# Tuning a nanobody against Spiroplasma citri RecT

A helical methionine, contacted by all three loops of the starting nanobody, marks this site on the recombinase RecT from Spiroplasma citri. The structures and every effect on binding described here are computational predictions, not measurements.

Target sequence: MNNKIELILNNSKVNNWINEKLTNQKEINLFRKNILTIYNNNPSLFDKEKINLMSVLSACVKAMLLDLPLDPNLGYAYIVPYNWKGQLQIGYKGYIL

Starting nanobody: DVQLVESGGGSVQAGGSLRLSCAASGKTSNILFMGWFRQAPGKEREGVAAGYFVDGTTYYADSVKGRFTVSLDNAENTVYLQMNSLKPEDTALYYCAAGLDYADDLLDPDSYDYWGQGTQVTVSS

A model of the two together, with the target as the first chain:
Amino acid sequence: MNNKIELILNNSKVNNWINEKLTNQKEINLFRKNILTIYNNNPSLFDKEKINLMSVLSACVKAMLLDLPLDPNLGYAYIVPYNWKGQLQIGYKGYIL
Amino acid sequence: DVQLVESGGGSVQAGGSLRLSCAASGKTSNILFMGWFRQAPGKEREGVAAGYFVDGTTYYADSVKGRFTVSLDNAENTVYLQMNSLKPEDTALYYCAAGLDYADDLLDPDSYDYWGQGTQVTVSS
């Protein structure tokens, strides 16, 4: 499924949107890494028949702007499917930062 | 600083078809989604159909599902509305709109940042 993720990440409108949200290449590279992490943890979040794709990307950016790591084993933040959206949930450790 | 120009409106008998188009110009690189709205005299503006450019996911009002098809052309920054099996109730001024940032509901006019002037669609019985 890396082909699906590459199509999303190479979409020009997505790239322009990301460049408006993130200020440097290091953050953009982290965004791309975070999207792969989210996909590997829950691939169903990228099924457009079930989830609004832009909601997942937006939740990822939101976590990054809050400096919340998205590795699920760290307990700071998660992106979970809810109500046809990828929703950012702040874990226990995210609340005590 | 985006300009939206609708075209393709006109008059048609019930059961007929029309195809609307809307081309965006100006600073179009940030447009994430486009959609169609309509407003009949004395009624609230309502969302008709819309979609995201990233994956072509589309949304429709219940009143037009199965009859209308929205499509997006990312290269031309253009949204189309194919309207089939038209009814007199579809008579309205149809607006194109463009949104720059993620939104939960693409049929909600508050999700949109830029609007066209509208094109009239008239369906006679």
């Amino acid at each position: 499924m890396n082909n699906k993720i590459e199509l999303i990440l190479n979409n020009s409108k997505v790239n322009n949107w990301i460049n408006e949200k993130l200020t440097n290449q290091k953050e953009i590279n982290l965004f791309r890494k975070n999207i792969l992490t989210i996909y590997n943890n829950n691939p169903s979040l990228f099924d457009k028949e079930k989830i609004n794709l832009m909601s997942v990307l937006s939740a990822c950016v939101k976590a990054m702007l809050l400096d919340l790591p998205l590795d699920p084993n760290l307990g700071y933040a998660y992106i979970v499917p809810y109500n046809w959206k990828g929703q950012l949930q702040i874990g226990y450790k995210g609340y005590i930062l | 600083d985006v300009q939206l120009v609708e075209s393709g409106g006109g008059s048609v008998q019930a059961g007929g078809s029309l195809r609307l188009s809307c081309a965006a110009s100006g600073k179009t690189s940030n447009i994430l989604f486009m959609g169609w709205f309509r407003q009949a005299p004395g009624k609230e503006r309502e969302g008709v159909a819309a979609g995201y450019f990233v994956d072509g996911t589309t949304y429709y009002a219940d009143s037009v599902k199965g009859r209308f098809t929205v499509s997006l052309d990312n290269a031309e920054n253009t949204v189309y509305l194919q309207m089939n099996s038209l009814k007199p109730e579809d008579t309205a001024l149809y607006y194109c709109a463009a949104g720059l940032d993620y939104a939960d509901d693409l049929l909600d006019p508050d999700s949109y940042d830029y609007w066209g002037q509208g094109t009239q669609v008239t369906v006679s019985s």

Numbering runs sequentially along each chain, without an antibody scheme. That methionine, target Met54, meets binder Leu32 in CDR1, Tyr52 and Val54 in CDR2, and Tyr102 in CDR3. Binder Asp101 and Asp104 form salt bridges with target Lys21 and Lys85, respectively.

## 1. Asn30His

Asn30His, applied to the starting nanobody, yields a binder predicted to be about equivalent. Histidine keeps this CDR1 position's hydrogen bond and packing with target Glu20, and added contact with target Asn16 brings no clear benefit. The starting sequence remains the working design.

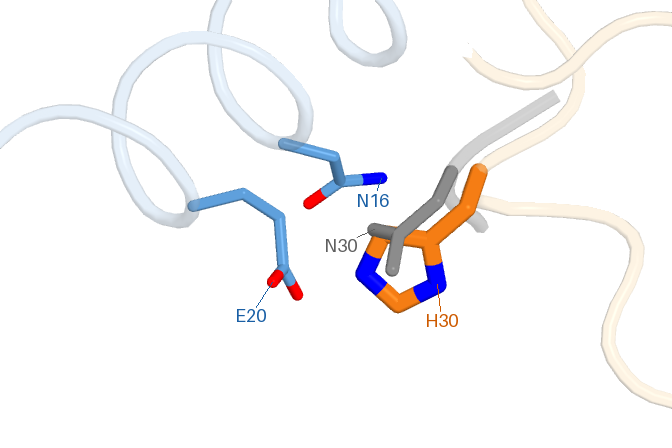
Asn30His beside target Asn16 and Glu20, with the old side chain gray, the new one orange and target residues blue. Dashes in these pictures mark polar contacts in a single prediction; the discussion ignores those that don't recur across predictions.

## 2. Thr28Glu and Leu100Ile

Predicted affinity following Thr28Glu and Leu100Ile turns out essentially unchanged. CDR1 position 28 loses its backbone hydrogen bond to target Lys13, while binder framework residue Asn74 gains a bond to that lysine, perhaps compensating. In CDR3, isoleucine only grazes target Trp17, as leucine does. Neither change is kept.

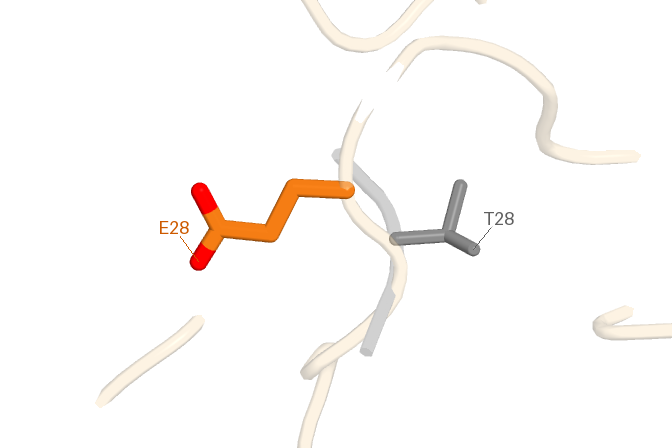
Thr28Glu, with no target residue close enough to draw.

## 3. Ser29Asp

Benchmarked against the working design, the Ser29Asp variant ranks about equally for predicted binding. This CDR1 residue bonds to target Asn16 through its backbone, which aspartate does just as serine does. The change is set aside.

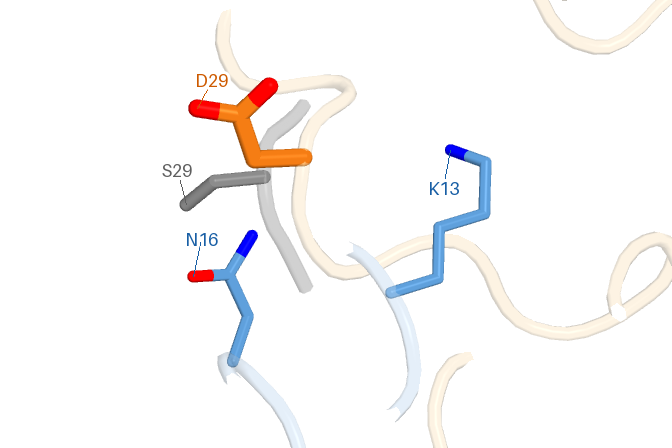
Ser29Asp with target Lys13 and Asn16.

## 4. Ser29Val

When Ser29Val is introduced, modelled binding holds steady. Valine trades the backbone hydrogen bond for packing against target Ser12 and Asn16. Gains and losses elsewhere appear to cancel too, and serine stays.

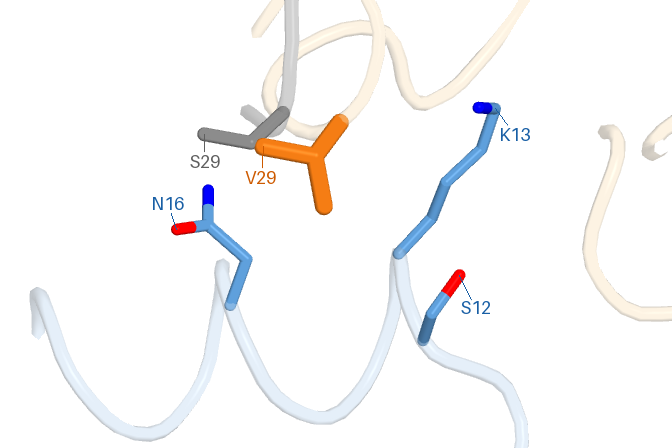
Ser29Val with target Ser12, Lys13 and Asn16.

## 5. Ser29Asp and Asn30Ser

Ser29Asp and Asn30Ser together yield a binder predicted to be tighter, and both enter the working design. Asp29 keeps the backbone bond to target Asn16 and now rests against it, while the shorter Ser30 gives up the bond to target Glu20. Binder Asn74 replaces Thr28 in bonding to target Lys13, and binder Val54 loses its backbone bond to target Asn11. Since Ser29Asp alone is neutral, the gain may come from Ser30 or from the pairing.

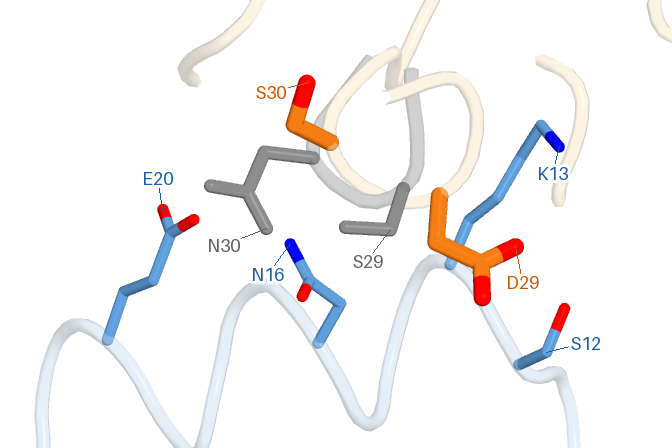
Ser29Asp and Asn30Ser with target Ser12, Lys13, Asn16 and Glu20.

## 6. Asp29Phe and Ser30Arg

Computed affinity following Asp29Phe and Ser30Arg turns out far lower, so both are dropped. The original small residues lie by target Asn16 and Glu20, but the variant cannot be placed reliably, leaving its contacts unknown. Two bulky side chains may crowd this stretch of helix.

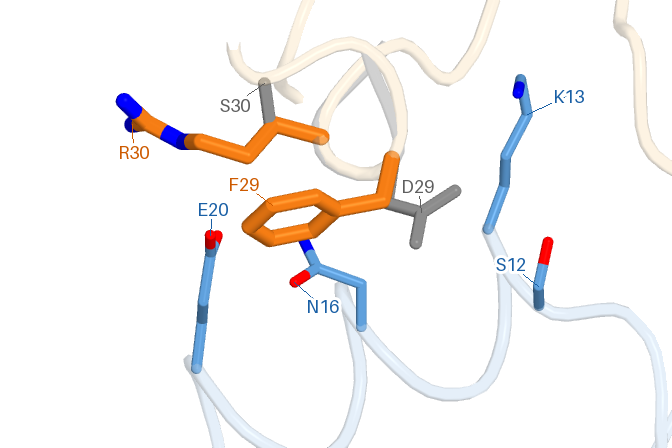
Asp29Phe and Ser30Arg laid onto the earlier design's pose, with target Ser12, Lys13, Asn16 and Glu20.

## 7. Asp29Gly

Against the working design, the Asp29Gly variant ranks lower for predicted binding. Glycine preserves the backbone bond to target Asn16 but loses the packing, and target Lys13 switches from binder Asn74 back to Thr28. A side chain here probably helps seat CDR1, and Asp29 stays.

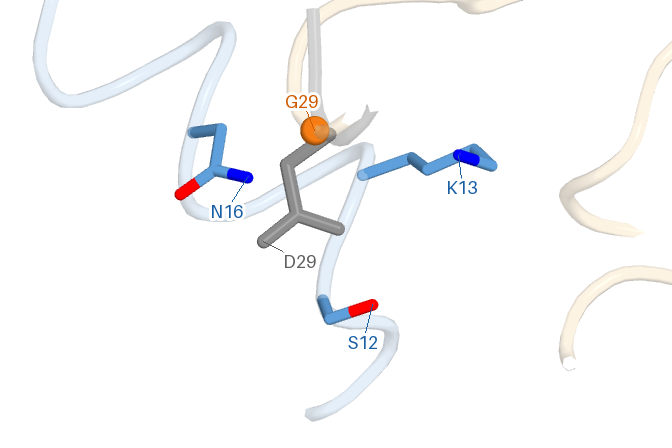
Asp29Gly with target Ser12, Lys13 and Asn16.

## 8. Leu32Asp and Tyr59Ile

When Leu32Asp and Tyr59Ile are introduced, predicted binding declines sharply, and neither is kept. Beforehand, Leu32 nestles against target Lys13, Trp17 and Met54, whereas Tyr59 in CDR2 only brushes target Asn52. The variant has no dependable pose. Burying a charge among greasy side chains is the likelier cause, though the changes are not separated.

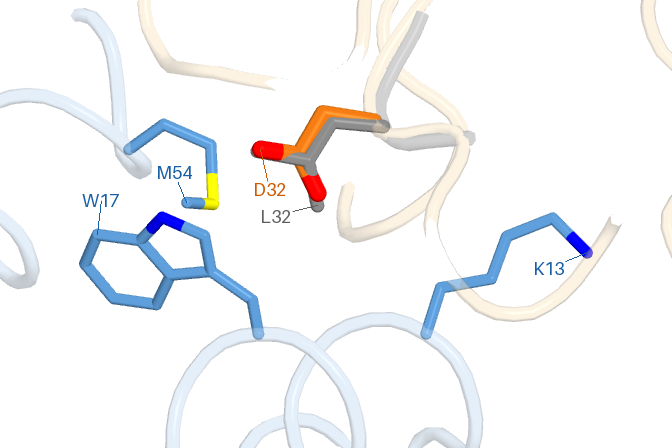
Leu32Asp laid onto the earlier design's pose, with target Lys13, Trp17 and Met54.

## 9. Leu32Gln and Tyr52Leu

Leu32Gln and Tyr52Leu yield a binder expected to be far looser, and both are discarded. Each replaces a partner of target Met54, one adding polarity and the other removing an aromatic ring. That plausibly disrupts the hydrophobic patch, but the modelled arrangement is too uncertain to read new contacts from.

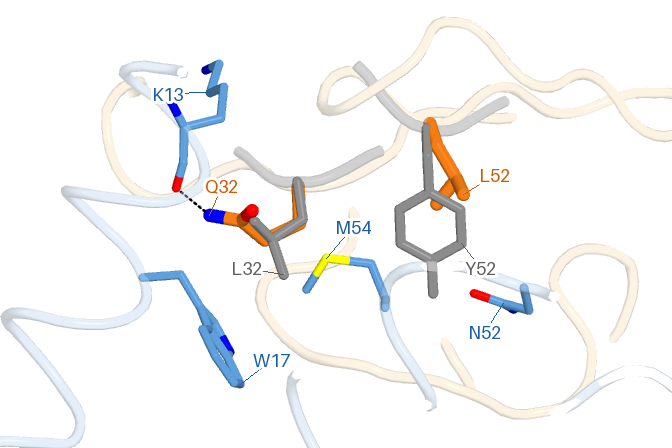
Leu32Gln and Tyr52Leu with target Lys13, Trp17, Asn52 and Met54.

## 10. Tyr52Asn and Leu100Ala

Predicted affinity after Tyr52Asn and Leu100Ala comes out lower, so the working design stands. Asparagine loses the ring's contact with target Met54, binder Leu32 also leaves that methionine, and binder Val54 slips off target Asn11 and Leu53. Ala100 remains marginal to target Trp17. New backbone hydrogen bonds elsewhere apparently cannot replace the lost packing.

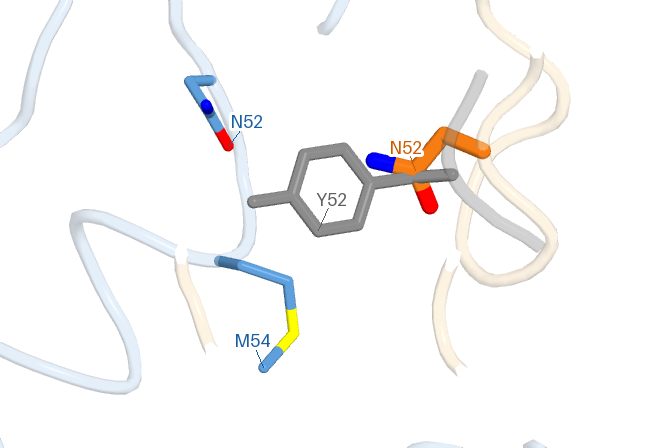
Tyr52Asn with target Asn52 and Met54.

## 11. Leu100Gly

Compared with the working design, the Leu100Gly variant ranks higher for predicted binding and is carried forward. Position 100 hardly reaches target Trp17 either way, and the new packing is elsewhere, between binder Asp29 and target Ser12. Local contacts do not explain the gain, though glycine may let CDR3 settle more comfortably.

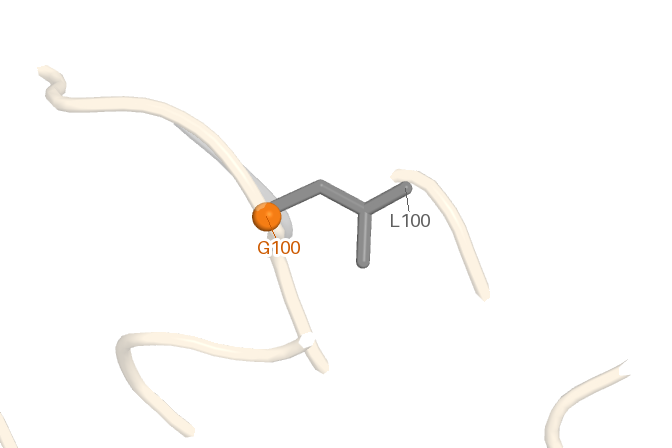
Leu100Gly, with no target residue near enough to show.

## 12. Thr57Ser

With Thr57Ser introduced, computed binding stays about level. This CDR2 threonine only skims target Lys48 and serine makes no lasting contact, so there seems little to lose. Thr57 is retained.

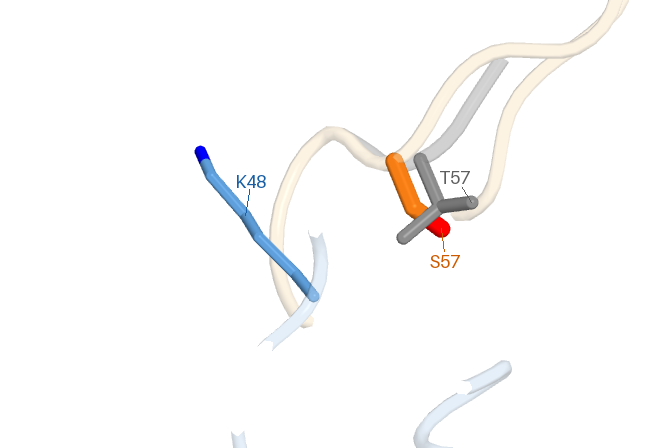
Thr57Ser with target Lys48.

## 13. Thr28Asn and Asp104Gln

Thr28Asn and Asp104Gln, applied together, yield a much looser predicted binder and are not adopted. Position 28 stays at the fringe of target Lys13. Gln104 still touches target Lys85 but, being neutral, cannot form the salt bridge. That loss is the leading suspect, although binder Asp29 also loses its hydrogen bond and packing with target Ser12.

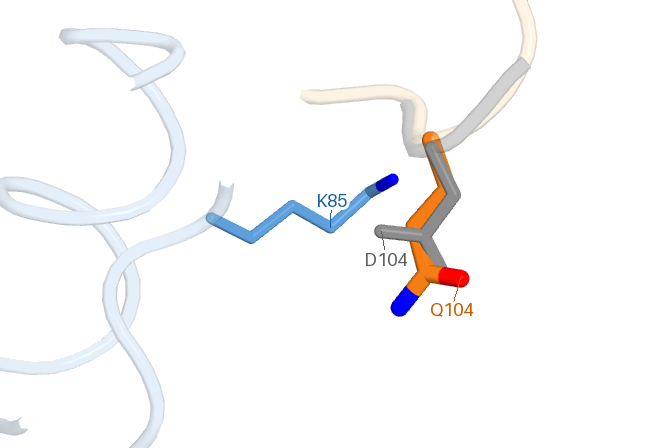
Asp104Gln with target Lys85.

## 14. Tyr52Asp

Modelled affinity following Tyr52Asp turns out lower, so tyrosine stays. Aspartate merely grazes target Asn52 and leaves target Met54, as does binder Leu32, while binder Asp29 lets go of target Ser12. This single change suggests that the ring both covers the methionine and helps position CDR1.

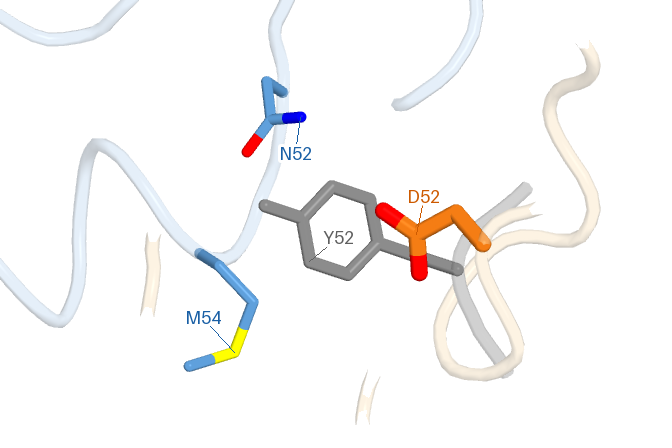
Tyr52Asp with target Asn52 and Met54.

## 15. Tyr52Phe

Set against the working design, the Tyr52Phe variant ranks about equally for predicted binding. Phenylalanine keeps the contact with target Met54 and also meets target Asn52, suggesting that the ring matters more than the hydroxyl. The working design keeps tyrosine.

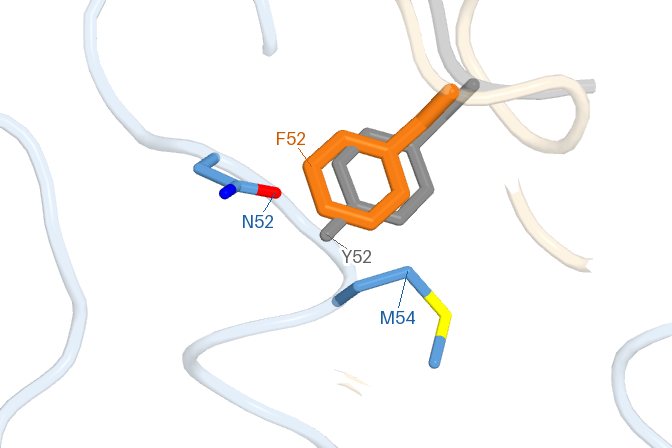
Tyr52Phe with target Asn52 and Met54.

## 16. Asp55Gly

When Asp55Gly is introduced, predicted binding improves, and the change is kept. The CDR2 aspartate lies against target Lys48 and Leu53, with a backbone bond to the lysine. Glycine scarcely reaches either, but binder Thr57 now settles against target Asn52. A more flexible turn may suit this surface better than the contacts it gives up.

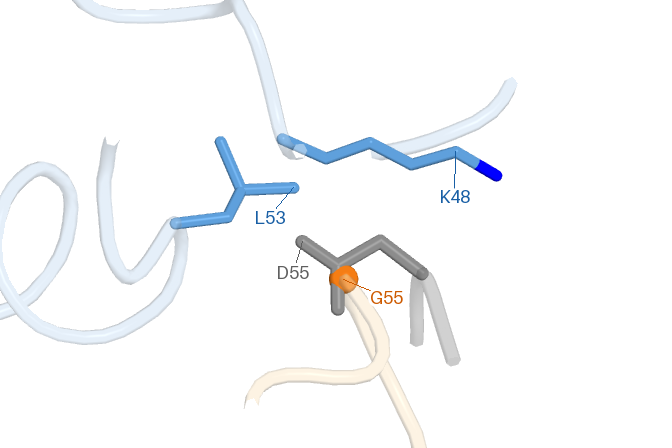
Asp55Gly with target Lys48 and Leu53.

## 17. Tyr102Ala and Asp104Phe

Tyr102Ala and Asp104Phe yield a binder computed to be far looser, and neither is retained. Tyr102 spans target Met54, Ser55 and Ser58, whereas alanine contacts only target Trp17. Phe104 leans on target Ser55 and Lys85 without a salt bridge. The lost ring at 102, the lost charge at 104, or both could be responsible.

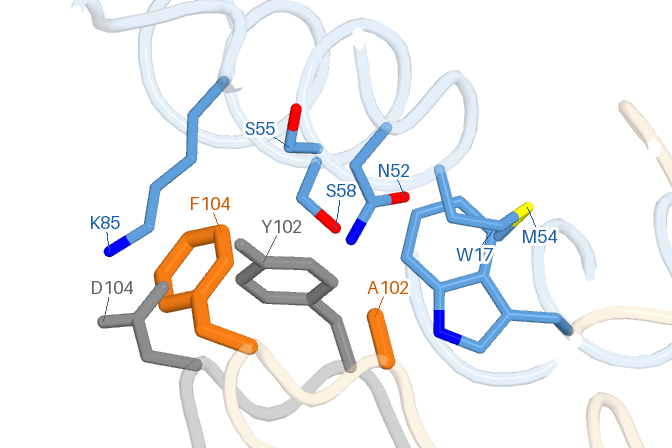
Tyr102Ala and Asp104Phe with target Trp17, Asn52, Met54, Ser55, Ser58 and Lys85.

## 18. Tyr52Asp alongside Gly55

Predicted affinity following Tyr52Asp, now in the Gly55 background, turns out lower. Tyrosine's contacts with target Asn52 and Met54 vanish, binder Leu32 again leaves the methionine, and binder Asp29 loses contacts with target Ser12 and Asn16. The nearby glycine apparently does not make the ring dispensable, and the change is dropped.

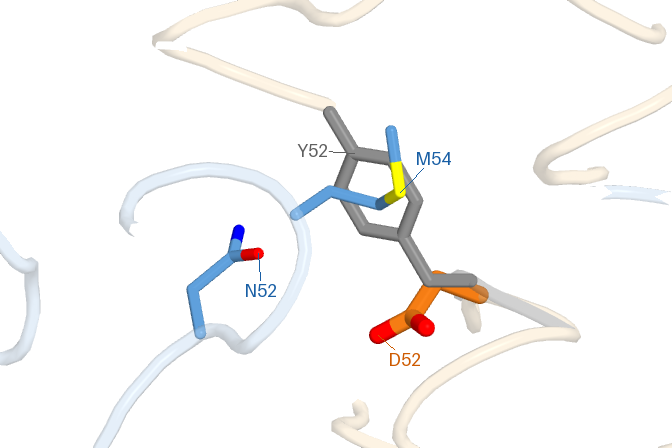
Tyr52Asp with target Asn52 and Met54.

## What this target wants from a binder

The best design overall carries Ser29Asp, Asn30Ser, Asp55Gly and Leu100Gly. It ranks far above the start for predicted binding, and its interface is modelled with moderate confidence.

Final sequence: DVQLVESGGGSVQAGGSLRLSCAASGKTDSILFMGWFRQAPGKEREGVAAGYFVGGTTYYADSVKGRFTVSLDNAENTVYLQMNSLKPEDTALYYCAAGGDYADDLLDPDSYDYWGQGTQVTVSS

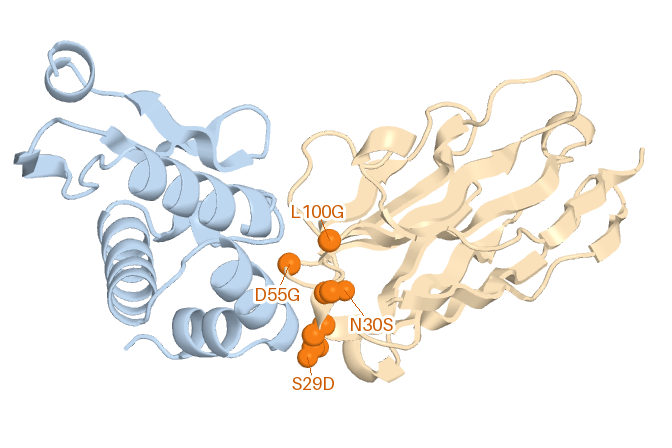
The final complex, with the target pale blue, the binder pale orange and side chains that differ from the start as orange spheres.

The predictions favor a hydrophobic cover over target Met54, supplied by binder Leu32, Val54, Tyr102 and an aromatic residue at 52, either tyrosine or phenylalanine. Around it, they favor an acidic residue at binder 104 facing target Lys85, and binder Asp29 with a small Ser30 beside target Ser12 and Asn16. Evidence for positions 32, 102 and 104 comes only from paired changes. Binder Asp101 engages target Trp17 and Lys21, and binder Phe53, Asn74 and Asn77 hold target Lys13, but these positions, like Val54, are never varied.

Glycine is favored at binder 55 and 100 despite making little contact, so more side-chain contact is not always better. The predictions argue against polar residues at 32, small polar ones at 52, a bulky pair at 29 and 30, and combinations that remove the ring at 102 or the charge at 104.